The target is a rhodanese-like domain-containing protein from Myxococcia. The site addressed here centres on one helix, where small and nonpolar side chains lie among charged ones, and extends into the neighbouring loops.

Target sequence: MRIQVAHSMPEGYAQVRPGDVARRDDVLFVDVRPEERDLLGDIGHIHGVHHAPVPVLLDGGLGGLPPETPLVVVCNDGRESREAAIALAQKQGFTEVYHLVGGMVRWSAEGRPVARARTFK

The starting design is a 68-residue minibinder: MSKTKKEILKDMIKILNEQADILFNILDIIEENKILSPKNEKEIEKEIAEIGKEIIEIREIIEEEIKQ

This is the structural model for those sequences.
């Protein structure tokens, strides 16, 4: 895994903190919140994040990506994205899956950059 | 020394960001060392996340004031 400070988990993903990834441009951030309006709220979203709600993600919505694509899975507070990260690693064959601990709440509260106007795909 | 209004507001945001950093680092320590029961760990994670949301709301009010 390219993020060496990441904490590997038995389920096959690794945990990262906002500070571990905020300056990286070599990973794909995946926001799993259910609706586009969730990304436009007060918490905002990571610039250019790929939006794949959990049901879409679980139905193979990232299946067009190479399995070695480094993914950072994000939700509001880190709970739903943990389950999504497990599914990507265990059931969908992705080999470099990271889970953003604390989600967008932690990211934003720590002062990391957020977008509130649409920059997500 | 007299600070401008904008300088004071930016200092307040810096303090809020530092408070969030400390709070989430405490949560990291709790989770890494497994010092709480799973029930209490989940409860404190929830409480810290709620405080994080309140920090964001306060910061947005301050940022709105900076824009004026």
């Amino acid at each position: 895994m390219r993020i060496q400070v990441a904490h590997s988990m038995p389920e096959g993903y690794a945990q990262v903190r906002p500070g571990d990834v905020a300056r990286r441009d070599d990973v794909l951030f995946v926001d799993v919140r259910p609706e586009e309006r969730d990304l436009l709220g007060d918490i905002g979203h990571i610039h250019g994040v790929h939006h794949a709600p959990v049901p879409v993600l679980l139905d193979g919505g990232l299946g067009g990506l190479p399995p070695e694509t480094p993914l950072v899975v994000v939700c509001n507070d880190g709970r739903e994205s943990r389950e999504a990260a497990i599914a990507l690693a265990q059931k969908q064959g992705f080999t470099e899956v990271y889970h953003l601990v604390g989600g967008m709440v932690r990211w934003s509260a720590e002062g990391r950059p957020v977008a509130r106007a649409r920059t997500f795909k | 020394m007299s600070k401008t209004k904008k300088e004071i507001l930016k200092d307040m945001i810096k303090i809020l960001n530092e408070q969030a950093d400390i709070l989430f680092n405490i949560l990291d320590i709790i989770e890494e060392n497994k010092i709480l029961s799973p029930k209490n760990e989940k409860e404190i994670e929830k409480e810290i996340a709620e405080i994080g949301k309140e920090i964001i709301e306060i910061r947005e009010i301050i940022e709105e004031e900076i824009k004026q």

All structures and outcomes described here come from computational prediction rather than measurement, and real binding may differ.

Two binder helices face the site. From helix 1, N17, A20 and F24 rest against the target's R106, A109 and E110, while D28 forms a salt bridge with R106. From helix 2, K53 and I56 cover the target's V105, S108 and A109, R59 hydrogen-bonds to S108, and E60 pairs with R116 in a target loop. Each design is made from, and compared with, the best one so far, called the parent.

## Design 1: L16I and F24D

Both mutations lie in helix 1, where L16 grazes the target's A109 and F24 rests against its R106. Predicted affinity is much lower, and the binder cannot be placed reliably on the target. Aspartate might seem a natural partner for arginine, but it lacks the broad face that an aromatic ring lays along that side chain. This loss is a plausible cause, though L16I may contribute.

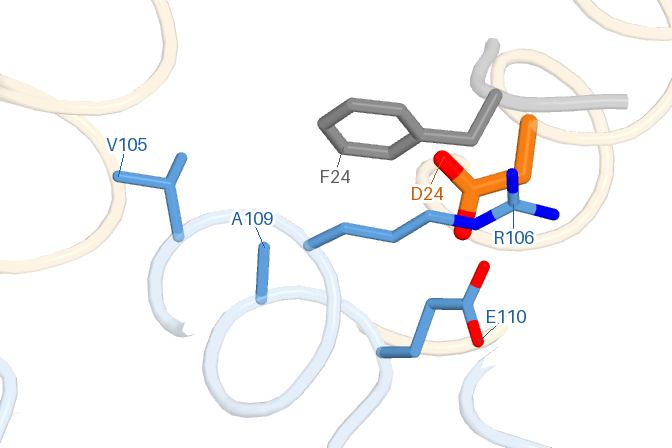
F24D overlaid on the parent's pose, with the old side chain in gray, the new one in orange and target residues V105, R106, A109 and E110 in blue. Throughout, dashed lines are the polar contacts of just the one model drawn; the text follows the consensus of the predictions, so the two can differ.

## Design 2: F24H

Here the phenylalanine against the target's R106 becomes histidine, with no other mutation. The design is predicted to bind far more weakly and has no dependable bound arrangement. A ring alone appears insufficient: histidine is smaller and more polar, and probably covers the arginine less well.

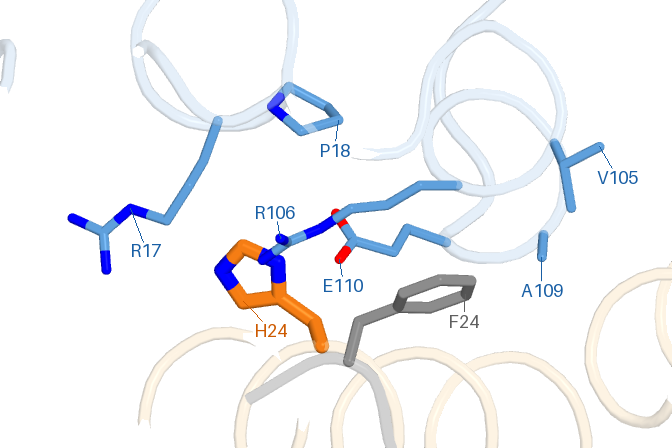
F24H overlaid on the parent's pose, near target residues V105, R106, A109 and E110.

## Design 3: E31D and E45D

Two binder glutamates each lose one carbon. E31 in helix 1 lightly touches the target's V101, and E45 in helix 2 just reaches its D77. Predicted affinity is sharply lower, and the binder's position becomes uncertain. Both charges are preserved, and such faint contacts do not explain so large an effect.

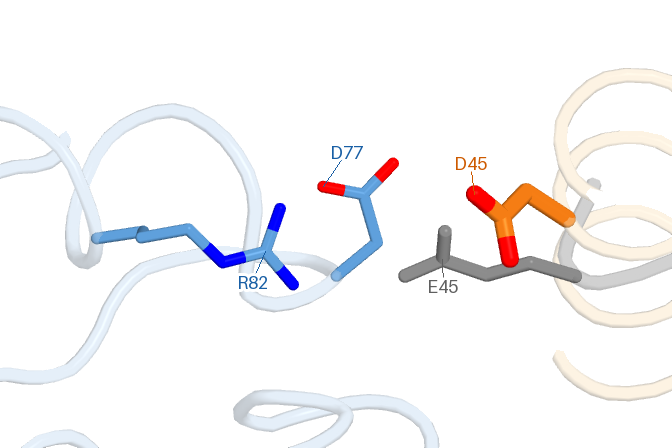
E45D overlaid on the parent's pose, with target residues D77 and R82.

## Design 4: F24I and E45Q

Isoleucine replaces the ring on the target's R106, while binder E45, at the edge of the target's D77, loses its charge. Much weaker binding is predicted, with no well-defined complex. A branched side chain may be a poor substitute for a flat ring, consistent with the other mutations of F24, but the effect of E45Q cannot be separated out.

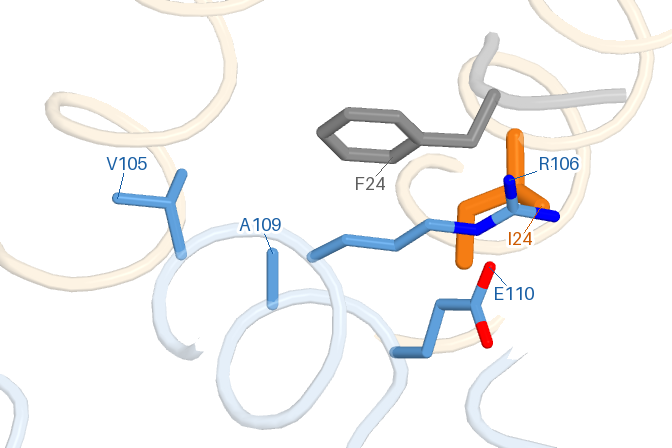
F24I overlaid on the parent's pose, with target residues V105, R106, A109 and E110.

## Design 5: K53Y and I56W

Two aromatic residues enter helix 2. In the parent, K53 leans on the target's V105, and I56 sits across its V105, S108 and A109. The pair gives a far lower predicted affinity, and no trustworthy placement emerges. Tryptophan may be too bulky where the helices meet closely, although the tyrosine could also be responsible.

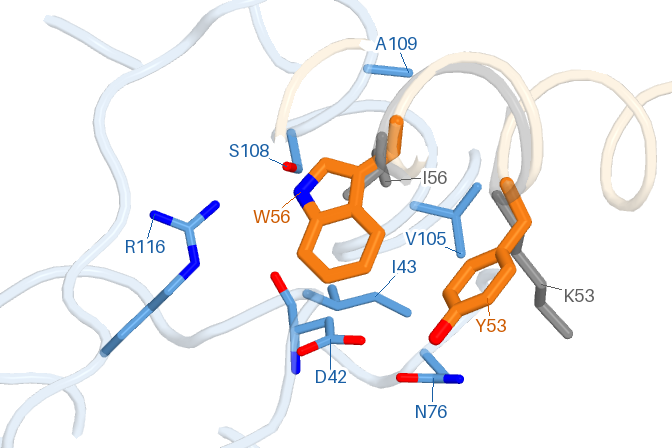
K53Y and I56W overlaid on the parent's pose, with target residues including V105, S108 and A109.

## Design 6: A20T

A20 in helix 1 tucks its methyl group against the target's A109 and E110. With threonine there, the binder is predicted to bind more weakly. Its position is too uncertain to assign new contacts, but the space probably suits alanine better than a larger, branched, polar residue.

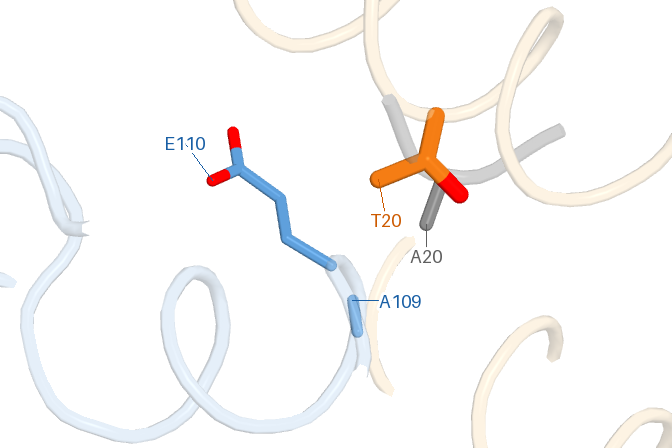
A20T beside target residues A109 and E110.

## Design 7: E63Q

E63, late in helix 2, brushes the target's R116, and glutamine keeps its shape while removing its charge. Predicted affinity is lower. Q63 makes no lasting contact, while binder R59 gains a hydrogen bond to the target's A109 backbone and no longer sits close to R116. These apparent gains may be outweighed by the loss of glutamate's attraction to R116, which can act without close contact.

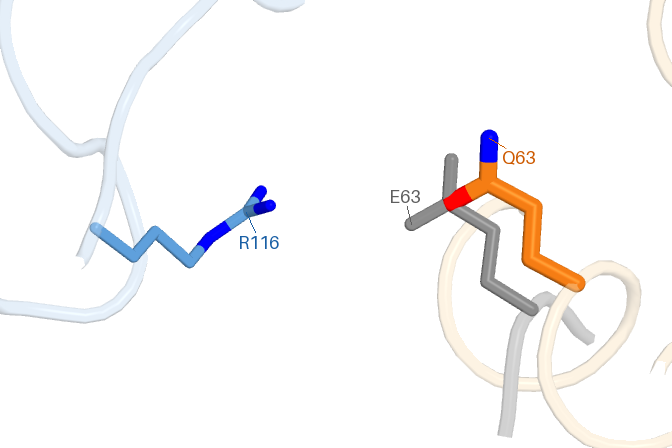
E63Q with target residue R116.

## Design 8: R59L

R59 in helix 2 hydrogen-bonds to both the backbone and side chain of the target's S108, but also lies near the target's positively charged R116. Leucine makes predicted affinity much lower and leaves the binding arrangement unresolved. Its side chain cannot donate hydrogen bonds, and losing them likely costs more than relieving the repulsion saves.

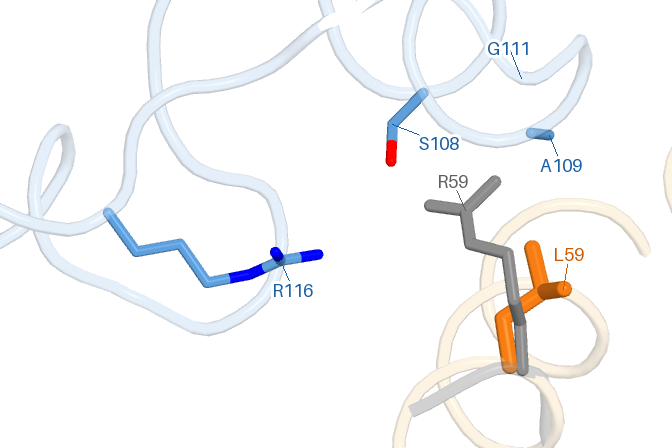
R59L overlaid on the parent's pose, with target residues S108, A109, G111 and R116.

## Design 9: N25Y

N25 in helix 1 makes only glancing contact with the target's R106. The tyrosine variant is predicted to bind more weakly. Y25 finds no stable partner, and although binder R59 gains a hydrogen bond to the target's A109 backbone, binder A20 loses its contact with the target's E110. The larger residue may shift the fit without adding packing of its own.

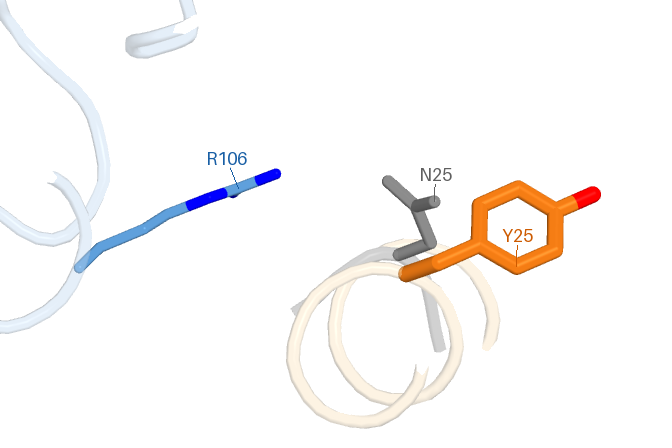
N25Y with target residue R106.

## Design 10: G52E

G52 in helix 2 lies just within reach of the target's V105 and A109. With glutamate in its place, predicted affinity is far lower, and the binder has no clear position on the target. A glycine with little contact can look like spare room, but a long, charged side chain here probably crowds a nonpolar patch.

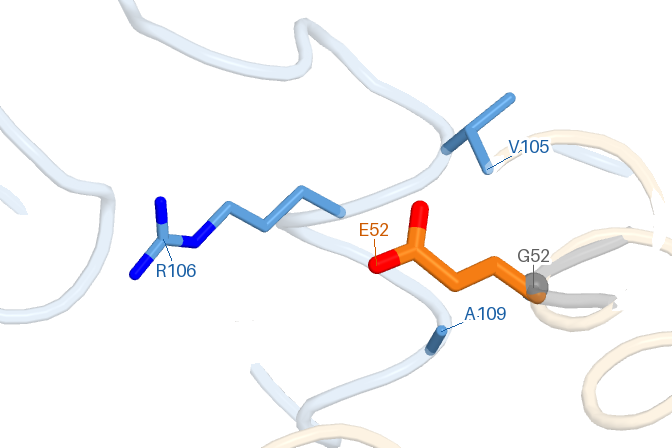
G52E overlaid on the parent's pose, with target residues V105, R106 and A109.

## Design 11: E60K

This mutation reverses a charge in helix 2, where E60 forms a salt bridge with the target's R116 but also sits near its acidic D42. Predicted affinity is about the same. K60 now pairs with D42, apparently trading one salt bridge for another. Elsewhere, binder I56 loses contact with the target's V105, and binder K42 approaches the target's like-charged R79. The starting design remains the parent.

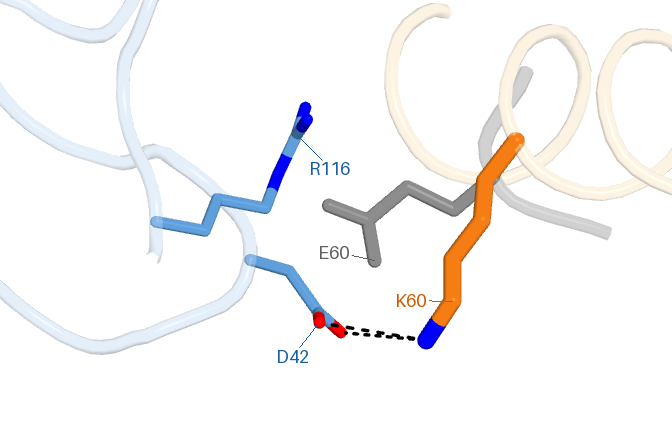
E60K with target residues D42 and R116.

## Design 12: A49L

A49 in helix 2 only skims the target's V105. With leucine, the design is predicted to bind more tightly. L49 lies against both V105 and the target's loop residue D77, suggesting that it fills space alanine leaves empty. A49L is carried forward in the new parent.

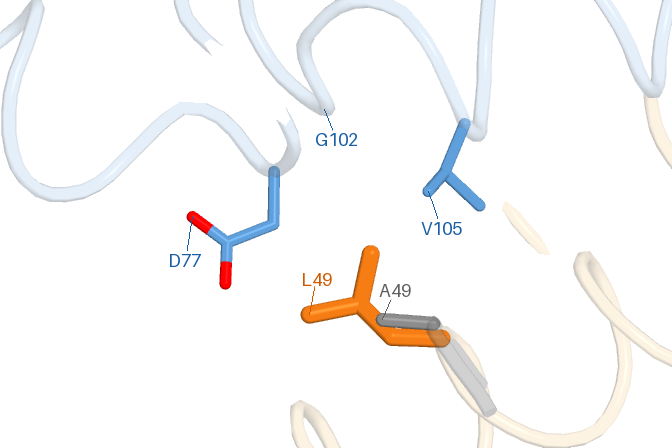
A49L with target residues D77, G102 and V105.

## Design 13: E32R and R59V

E32 in helix 1 has no persistent target contact, whereas R59 in helix 2 supplies the hydrogen bonds to the target's S108. This design is predicted to bind much more weakly, and no reliable complex is obtained. Valine, like leucine, cannot replace those bonds, which is the likelier explanation, though the charge reversal at binder position 32 may also matter.

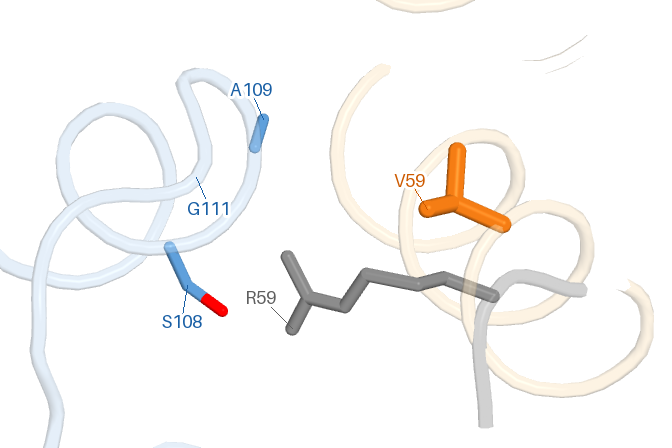
R59V with target residues S108, A109 and G111.

## Design 14: E60Q

Binder E60, paired with the target's R116 and close to its D42, now becomes neutral. Predicted affinity is essentially unchanged. Q60 hydrogen-bonds to the backbone of D42 and binder I56 gains contact with the target's I43, while binder E45 loses a salt bridge that it makes to the target's R79 in the parent. Gains and losses seem to balance, and the mutation is not kept.

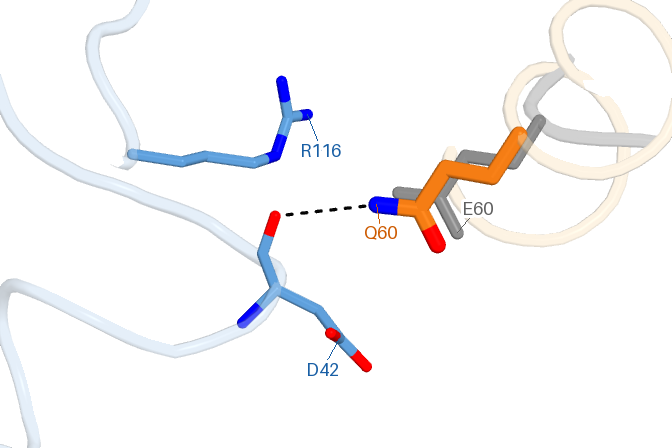
E60Q with target residues D42 and R116.

## Design 15: L49H and R59K

Both mutations fall in helix 2. L49 rests on the target's D77 and V105, and R59 bonds to the target's S108 while lying near its R116. Together they give a higher predicted affinity.

H49 keeps both of leucine's contacts and may be a more suitable polar neighbour for D77. K59 hydrogen-bonds to the target backbone at S108 and A109, lies against A109, and is no longer close to R116. Lysine plausibly preserves the anchoring role with less repulsion, but neither mutation is tested alone. Both pass into the new parent.

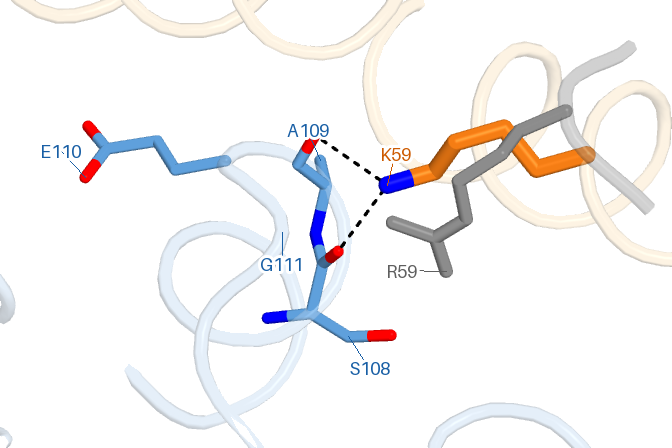
R59K with target residues S108, A109, E110 and G111.

## Design 16: K59T and E63Y

In this parent, binder K59 holds the target backbone at S108 and A109, while binder E63 has no consistent partner. Predicted affinity is lower after the two mutations. Neither T59 nor Y63 engages the target steadily, although the target's A109 gains a backbone hydrogen bond from binder N17 and packing from binder I55. Threonine is probably too short to stand in for lysine, and removing the charge of E63 may add to the cost, as E63Q suggests.

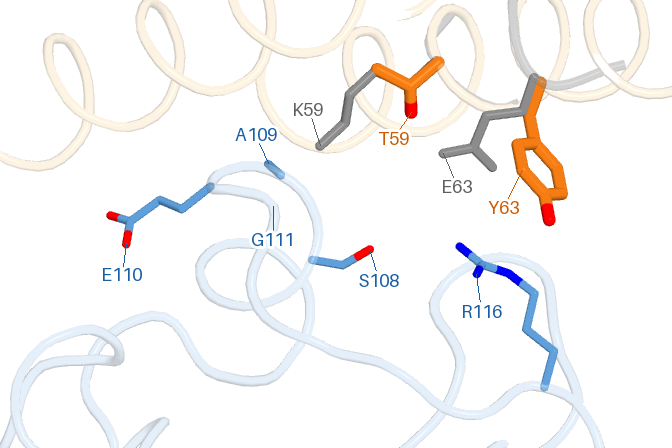
K59T and E63Y with target residues S108, A109, E110, G111 and R116.

## Design 17: D21E

D21 in helix 1 sits near the target's E110, another negative charge, and glutamate lengthens it by one carbon. The design is predicted to bind more tightly. E21 remains close to the charge of E110, but now lies against that residue and forms a salt bridge with the target's R112. Binder N25 also gains a hydrogen bond to the target's R106. The extra reach likely brings enough attraction to outweigh the remaining repulsion, and D21E is kept.

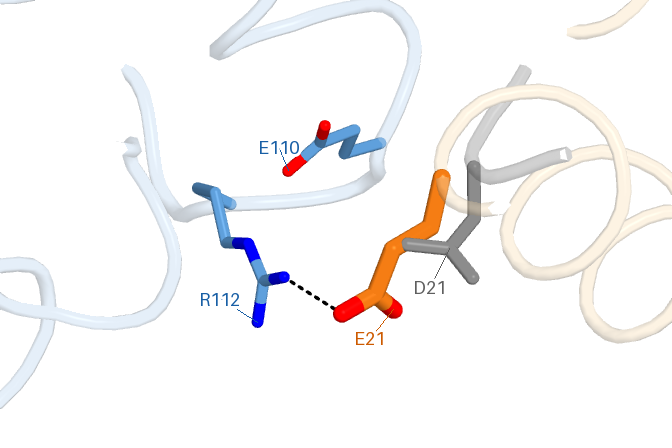
D21E with target residues E110 and R112.

## What this target wants from a binder

Design 17 is the best overall. It differs from the start by D21E, A49H and R59K, and has a much higher predicted affinity and a confidently modelled interface.

Final sequence: MSKTKKEILKDMIKILNEQAEILFNILDIIEENKILSPKNEKEIEKEIHEIGKEIIEIKEIIEEEIKQ

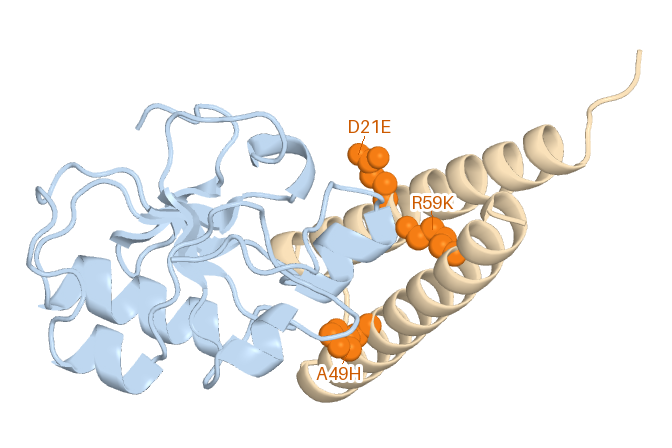
The whole final complex, with the target in pale blue, the binder in pale orange and the side chains that differ from the start as orange spheres.

The predictions favor a close fit over the target helix from V105 to E110. On binder helix 1, this means a small alanine at position 20 and a phenylalanine at 24 against the target's R106. On helix 2, the best design retains glycine at 52, with K53 and I56 covering the target's V105. Binder position 49 has room for more than alanine, and either leucine or histidine reaches the target's D77 and V105.

Around this patch, the predictions favor polar side chains long enough to reach their partners. Binder position 59 suits a long hydrogen-bond donor directed at the target backbone around S108, with lysine in the best design. Binder E21, D28, E45 and E60 pair with the target's R112, R106, R79 and R116, respectively, though position 60 also tolerates lysine or glutamine. Binder N17 adds packing on the target's E110 and G111, and binder N25 a hydrogen bond to R106.

The predictions argue against replacing binder F24, adding bulk at positions 20, 25 or 52, putting a short or nonpolar residue at 59, and neutralizing E63. They also disfavor aromatics at 53 and 56 together, and shortening E31 and E45 together.